# A helical minibinder against a Roadblock/LAMTOR2 domain

The target was a Roadblock/LAMTOR2 domain-containing protein from a Thermoplasmatota archaeon.

Target sequence: MEAIALTSKNGVPIASYMEREEENESFSTLSATIFGASEVIFSGFEKKNPNLVMGDSDDTVLLIRELGTNAVLSMLGDAEHKEELIDKIDEMVSEIDILQKASEIKEVLKK

The 75-residue binder began as: SPTAKEVALEEGRRFLEDNPDLPPESREAVEDLIERVDAIPEDDDEDDEELAGAIEYLRLAVEFLSVLRRRRRRQ

Predicted starting complex, target first:
Amino acid sequence: MEAIALTSKNGVPIASYMEREEENESFSTLSATIFGASEVIFSGFEKKNPNLVMGDSDDTVLLIRELGTNAVLSMLGDAEHKEELIDKIDEMVSEIDILQKASEIKEVLKK
Amino acid sequence: SPTAKEVALEEGRRFLEDNPDLPPESREAVEDLIERVDAIPEDDDEDDEELAGAIEYLRLAVEFLSVLRRRRRRQ
């Protein structure tokens, strides 16, 4: 896995992990832009919002998942491991969603 | 009882204390989000939406880094 980033749907970087940190802002912002563009396309055809956007090349895969209503999680990695990366991003989204929901419940129950 | 702002700030600061070995860029990202939340006052209706958004991003950053760190330790 070469890069992973959490970005607001407005394109503002939130957090990331990658060796090439100089690429962080560009990777984050462009990933959110790609996802936003796909949302516009799906909406224009009156379709449900996309869950996953994938760019696939001979040696590289880009994966962008919606995370909640306001963020995207983006991954760049080796195409040889495409299926593992698809599982990984799905699992990470699920784990983050669970932590978010647990936090919301904890706040309601603290009284 | 603490406010949502106070809870988020405490969670972010505690995360930094509990994770002294964060990569510098990860630490800086959390510190920047803490600073953004801290700067937004609680007492204005317009600020309520801005504050809620900032709290959400801080919490998401902490959760993302927690999940990422846990997965990296398993390898």

On the target, the site comprised nonpolar strand residues, including Ile4, Leu6, Ile14, Ala15 and Leu73, and a helical face bearing Met92, Ile96 and Leu99. Glu21, Glu91, Glu95 and Glu107 added negative charge. The binder met this surface mainly through helix 3. All structures and effects described here came from computation, not experiment.

## 1. L60Y+F64Y+L68F

On this prediction, L60Y+F64Y+L68F would make binding much weaker. All three edits enlarged side chains on helix 3, and no reliable pose emerged. Binder Phe64 had rested against target Ile4, Leu6, Ala15, Ser16, Leu73, Met92 and Ile96, with Leu60 and Leu68 on either side. Crowding, or a hydroxyl buried in nonpolar surroundings, may have been responsible.

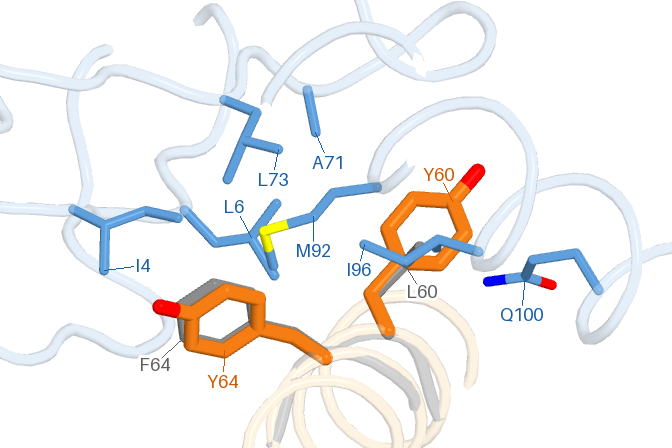
F64Y and L60Y laid onto the earlier pose near target Leu6, Leu73 and Ile96, with old side chains gray, new ones orange and target residues blue. Dashes in these pictures mark polar contacts in a single prediction; the discussion ignores those that don't recur across predictions.

## 2. Y57I+A61N+E63D

Carrying Y57I+A61N+E63D, the binder formed a weaker predicted interaction than the running best, still the starting design. On helix 3, Tyr57 had covered target Ser8 and Ile14, whereas isoleucine only grazed Ile14. Asp63 kept a hydrogen bond to target Gln100 but packed less, and binder Glu56 lost target Asn70. These losses apparently outweighed the gains, including a hydrogen bond from Asn61 to the target's Ile14 backbone.

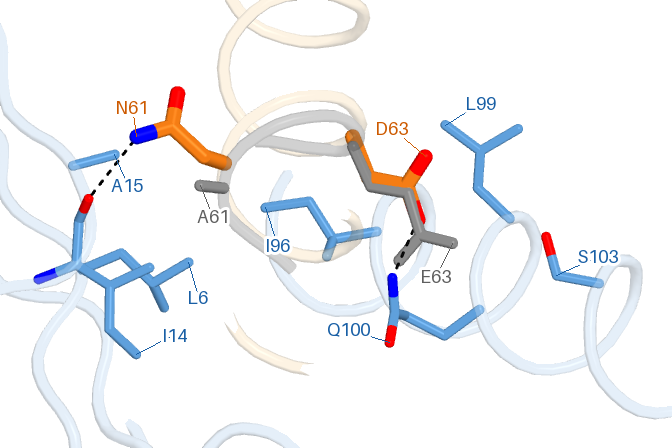
E63D and A61N with target Ile14, Ala15, Leu99 and Gln100.

## 3. E10A+E63F+R71M

As a result of E10A+E63F+R71M, predicted affinity increased, and this mutant became the running best. Phe63 gave up the hydrogen bond to target Gln100 but laid a ring against Leu99 and Gln100. Met71 traded salt bridges to target Glu91 and Glu95 for packing on Lys88, Glu91 and Met92, while binder Arg74 took over the bridge to Glu91. Position 10, on helix 1, made no lasting contact. Extending the nonpolar face of helix 3 plausibly helped, though no edit was tested alone.

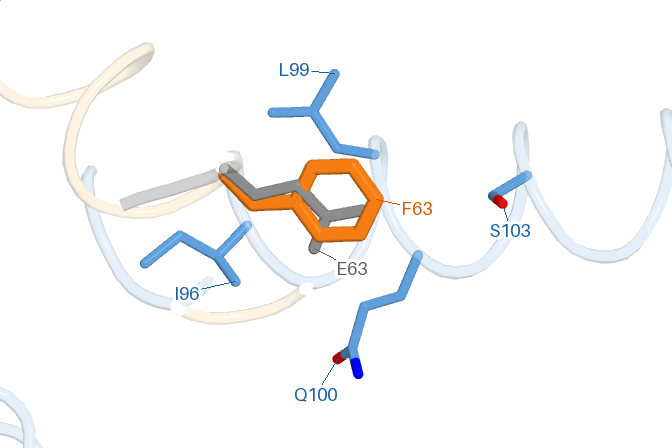
E63F beside target Ile96, Leu99, Gln100 and Ser103.

## 4. R59S+F64L

In comparison to the running best, the binder carrying R59S+F64L showed a large predicted loss of affinity, with no dependable pose. Arg59 on helix 3 had formed a hydrogen bond to target Ser103 and a salt bridge to Glu107. Serine lacked that reach and charge, while leucine probably underfilled the space Phe64 had occupied.

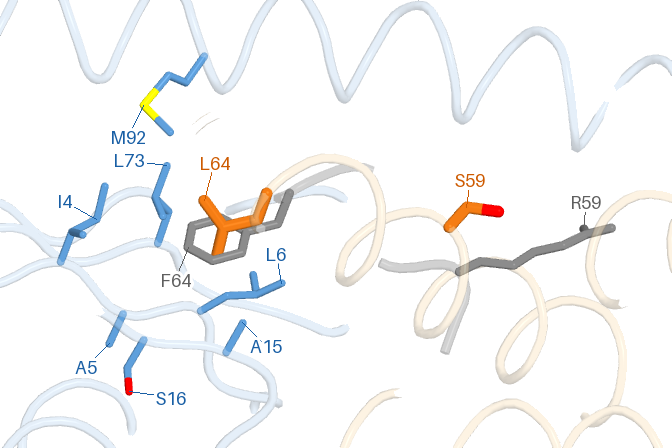
F64L and R59S, with target Ile4, Leu6, Leu73 and Met92.

## 5. R59S+F64N

Next to the running best, the R59S+F64N variant was predicted to bind far worse. It could not be placed with confidence. Besides again removing the Arg59 salt bridge, it put a small polar amide where the target offered mostly hydrocarbon, a likely desolvation penalty.

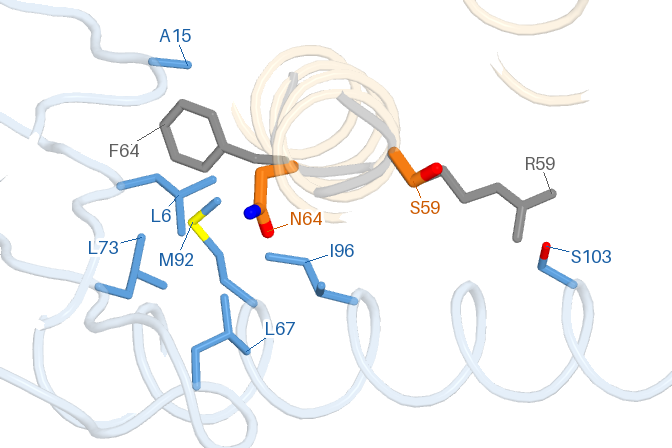
F64N and R59S laid onto the earlier pose, with target Leu6, Met92, Ile96 and Ser103.

## 6. E56L+F64M+M71V

On this prediction, E56L+F64M+M71V would weaken binding greatly. The pose was uncertain, leaving only the old contacts as a guide. Leucine could not reproduce the hydrogen bond from binder Glu56 to target Asn70, and valine shortened the reach of position 71. Methionine at 64 was nonpolar but lacked the ring's flat, rigid shape.

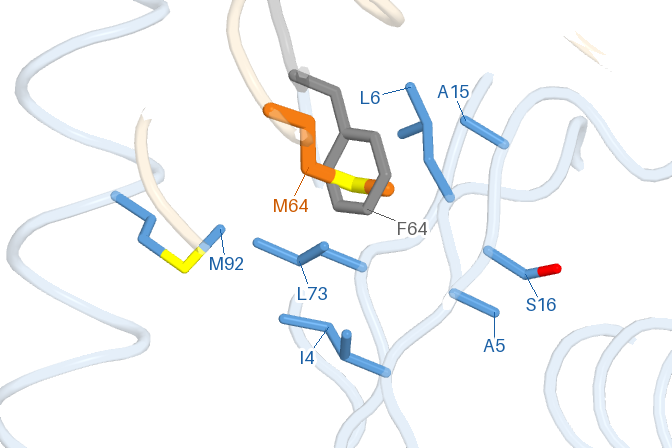
F64M among target Ile4, Leu6, Ala15, Leu73 and Met92.

## 7. E56T+F64L

Carrying E56T+F64L, the binder formed a far weaker modelled interaction than the running best and had no trustworthy pose. Threonine may have been too short to reach target Asn70. Binder Arg59 was intact this time, which pointed toward F64L as a liability shared with mutant 4.

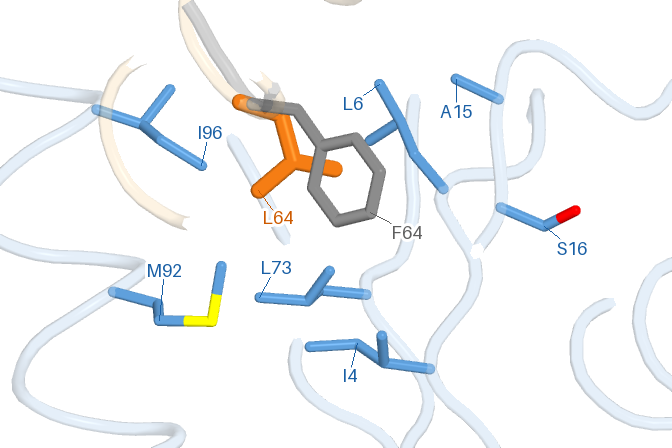
F64L laid onto the earlier pose, with target Ile4, Leu6, Met92 and Ile96.

## 8. S26R+R59E

As a result of S26R+R59E, computed affinity decreased. On helix 2, Ser26 had only brushed target Ser16, and arginine gained packing on Tyr17. Glu59, however, lost the hydrogen bond to target Ser103 and the salt bridge to Glu107. Reversing the charge near that acid was the likelier cost.

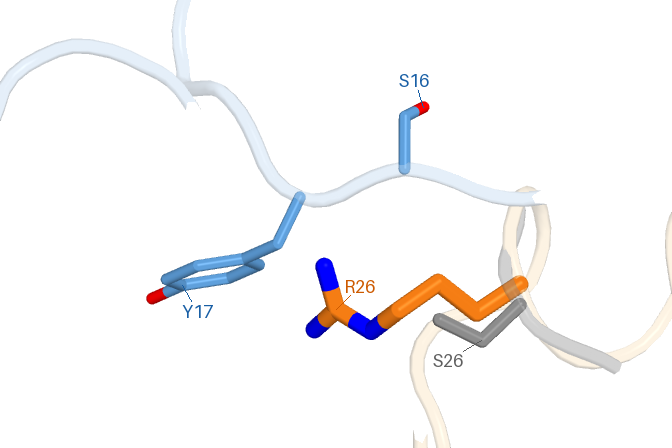
S26R near target Ser16 and Tyr17.

## 9. Y57R+R70H

In comparison to the running best, the binder carrying Y57R+R70H showed a steep loss of predicted affinity. Arg57 retained target Ile14 but not Ser8. His70, shorter and largely uncharged, lost the salt bridge from helix 3 to target Glu95, and binder Leu68 slipped off Met92. The helix thus seemed to loosen at both ends of its contact face.

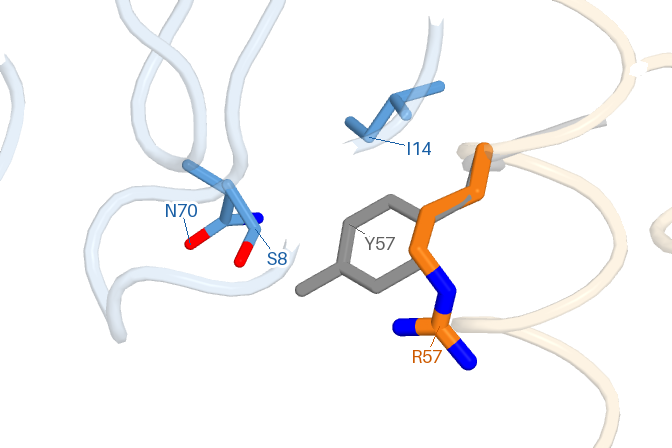
Y57R with target Ser8, Ile14 and Asn70.

## 10. E25Q+E28R

Next to the running best, the E25Q+E28R variant bound better in the model, and both edits were carried forward. Binder Glu25, on helix 2, had sat close to the like-charged target Glu21. Glutamine kept the packing without the charge. One turn along, Arg28 formed a salt bridge to Glu21 where glutamate had made no stable contact. Together the edits appeared to turn repulsion into attraction.

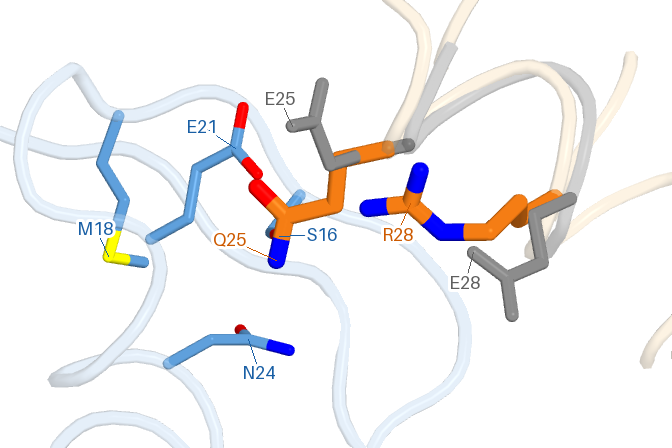
E25Q and E28R near target Met18, Glu21 and Asn24.

## 11. A29Y+A61E

On this prediction, A29Y+A61E would make binding much weaker. Binder Ala29 on helix 2 had lain against target Ala15, and Ala61 on helix 3 had lightly touched Leu6, Ile14 and Ala15. No credible pose remained, perhaps because this close approach left little room for a ring or a carboxylate.

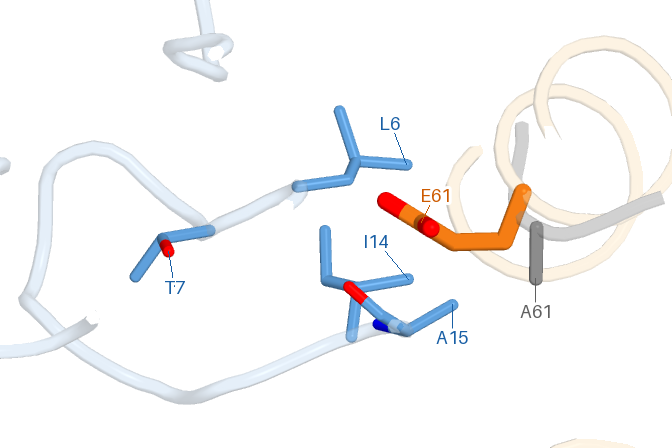
A61E laid onto the earlier pose beside target Leu6, Ile14 and Ala15.

## 12. P2K+V7L+S26T

Carrying P2K+V7L+S26T, the binder formed a weaker computed interaction than the running best. Leu7 on helix 1 gained packing on target Lys110, Lys2 in the terminal loop lost proline's faint contact with it, and Thr26 still only skimmed Ser16. Elsewhere, binder Ala29 left target Ala15 and Arg59 lost its hydrogen bond to Ser103. The local contacts did not explain those shifts.

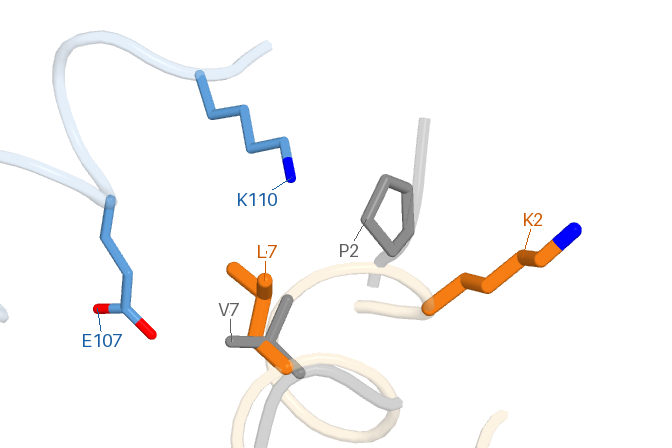
V7L and P2K near target Glu107 and Lys110.

## 13. Q25Y+F63W+F64W

As a result of Q25Y+F63W+F64W, expected affinity fell sharply, and the pose became unreliable. Tyrosine replaced the binder glutamine beside target Glu21, and two indoles replaced adjacent phenyl rings on helix 3. The added bulk may have exceeded the available space, suggesting that aromatic character alone was not enough.

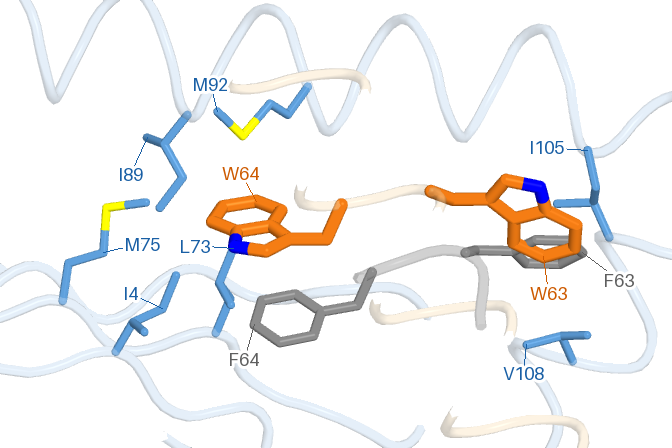
F64W and F63W, with target Ile4, Leu73, Met92 and Ile105.

## 14. R28F+F64L

In comparison to the running best, the binder carrying R28F+F64L showed a large modelled loss of affinity. It too lacked a convincing pose. Phe28 could not form the salt bridge to target Glu21. F64L had now accompanied three different edits with the same result, strengthening the inference that position 64 needed its ring.

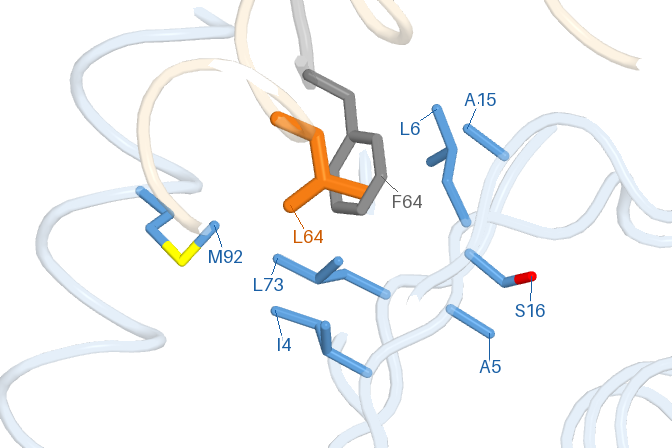
F64L among target Ile4, Leu6, Ala15, Ser16 and Met92.

## 15. L68F+R69M

Next to the running best, the L68F+R69M variant was predicted to bind better, and it took over that role. Phe68 on helix 3 kept target Ile4 and Tyr17 but lost Met92, while position 69 had no persistent contact before or after. Binder Leu65 gained target Ala15, Phe64 lost Ser16, and Arg72 lost its hydrogen bond to Tyr17. These exchanges did not clearly explain the gain, although a ring might have suited Tyr17. L68F was tolerated here, casting suspicion on the tyrosines of mutant 1.

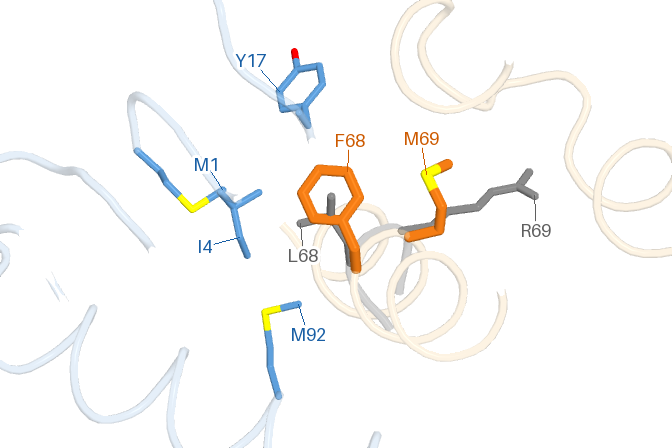
L68F and R69M near target Met1, Ile4, Tyr17 and Met92.

## 16. V7T+L65T

On this prediction, V7T+L65T would weaken binding severely. No firm pose was found. Binder Val7 had made no regular target contact, whereas Leu65 had leaned on target Ala15. Threonine, more polar than either and a poor helix former, may have disturbed that contact or the binder's own fold.

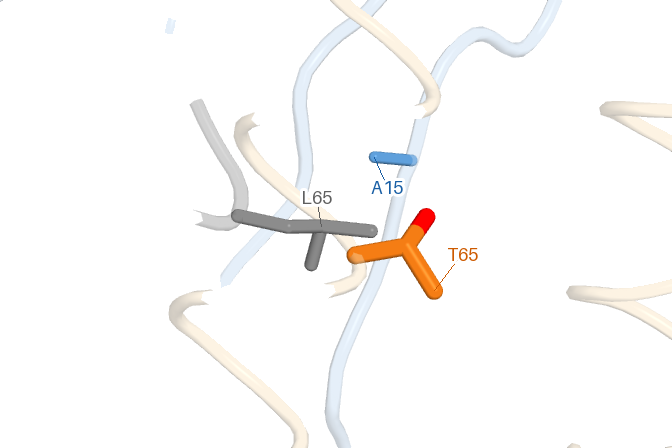
L65T beside target Ala15.

## What the target wanted from a binder

The best design overall was mutant 15, carrying E10A+E25Q+E28R+E63F+L68F+R69M+R71M. It had a confidently modelled interface and was predicted to bind far better than the start.

Final sequence: SPTAKEVALAEGRRFLEDNPDLPPQSRRAVEDLIERVDAIPEDDDEDDEELAGAIEYLRLAVFFLSVFMRMRRRQ

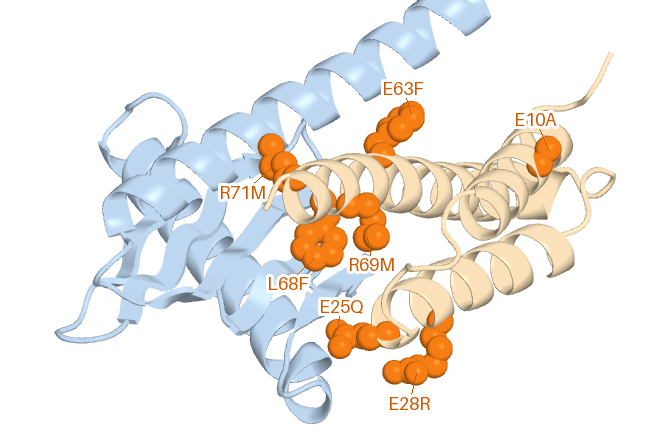
The final complex, with the target pale blue, the binder pale orange and side chains that differ from the start as orange spheres.

The predictions favored a nonpolar face on helix 3, centered on binder Phe64 over the target's strands, Met92 and Ile96. Every mutant replacing that ring fared far worse, although none changed it alone. Around it they favored Phe63 against target Leu99, Phe68 against Ile4 and Tyr17, Leu65 against Ala15, Val67 and Met71 against Met92, and Tyr57 against Ser8 and Ile14.

At the rim, they favored binder arginines at 28, 59, 70 and 74, paired respectively with target Glu21, Glu107, Glu95 and Glu91. Neutral Gln25 suited target Glu21, and Glu56 supplied a hydrogen bond to Asn70. The features to avoid, as inferred from combined edits, were acids facing the target's glutamates, larger residues at binder Ala29 and Ala61, and polar or oversized side chains in the nonpolar center.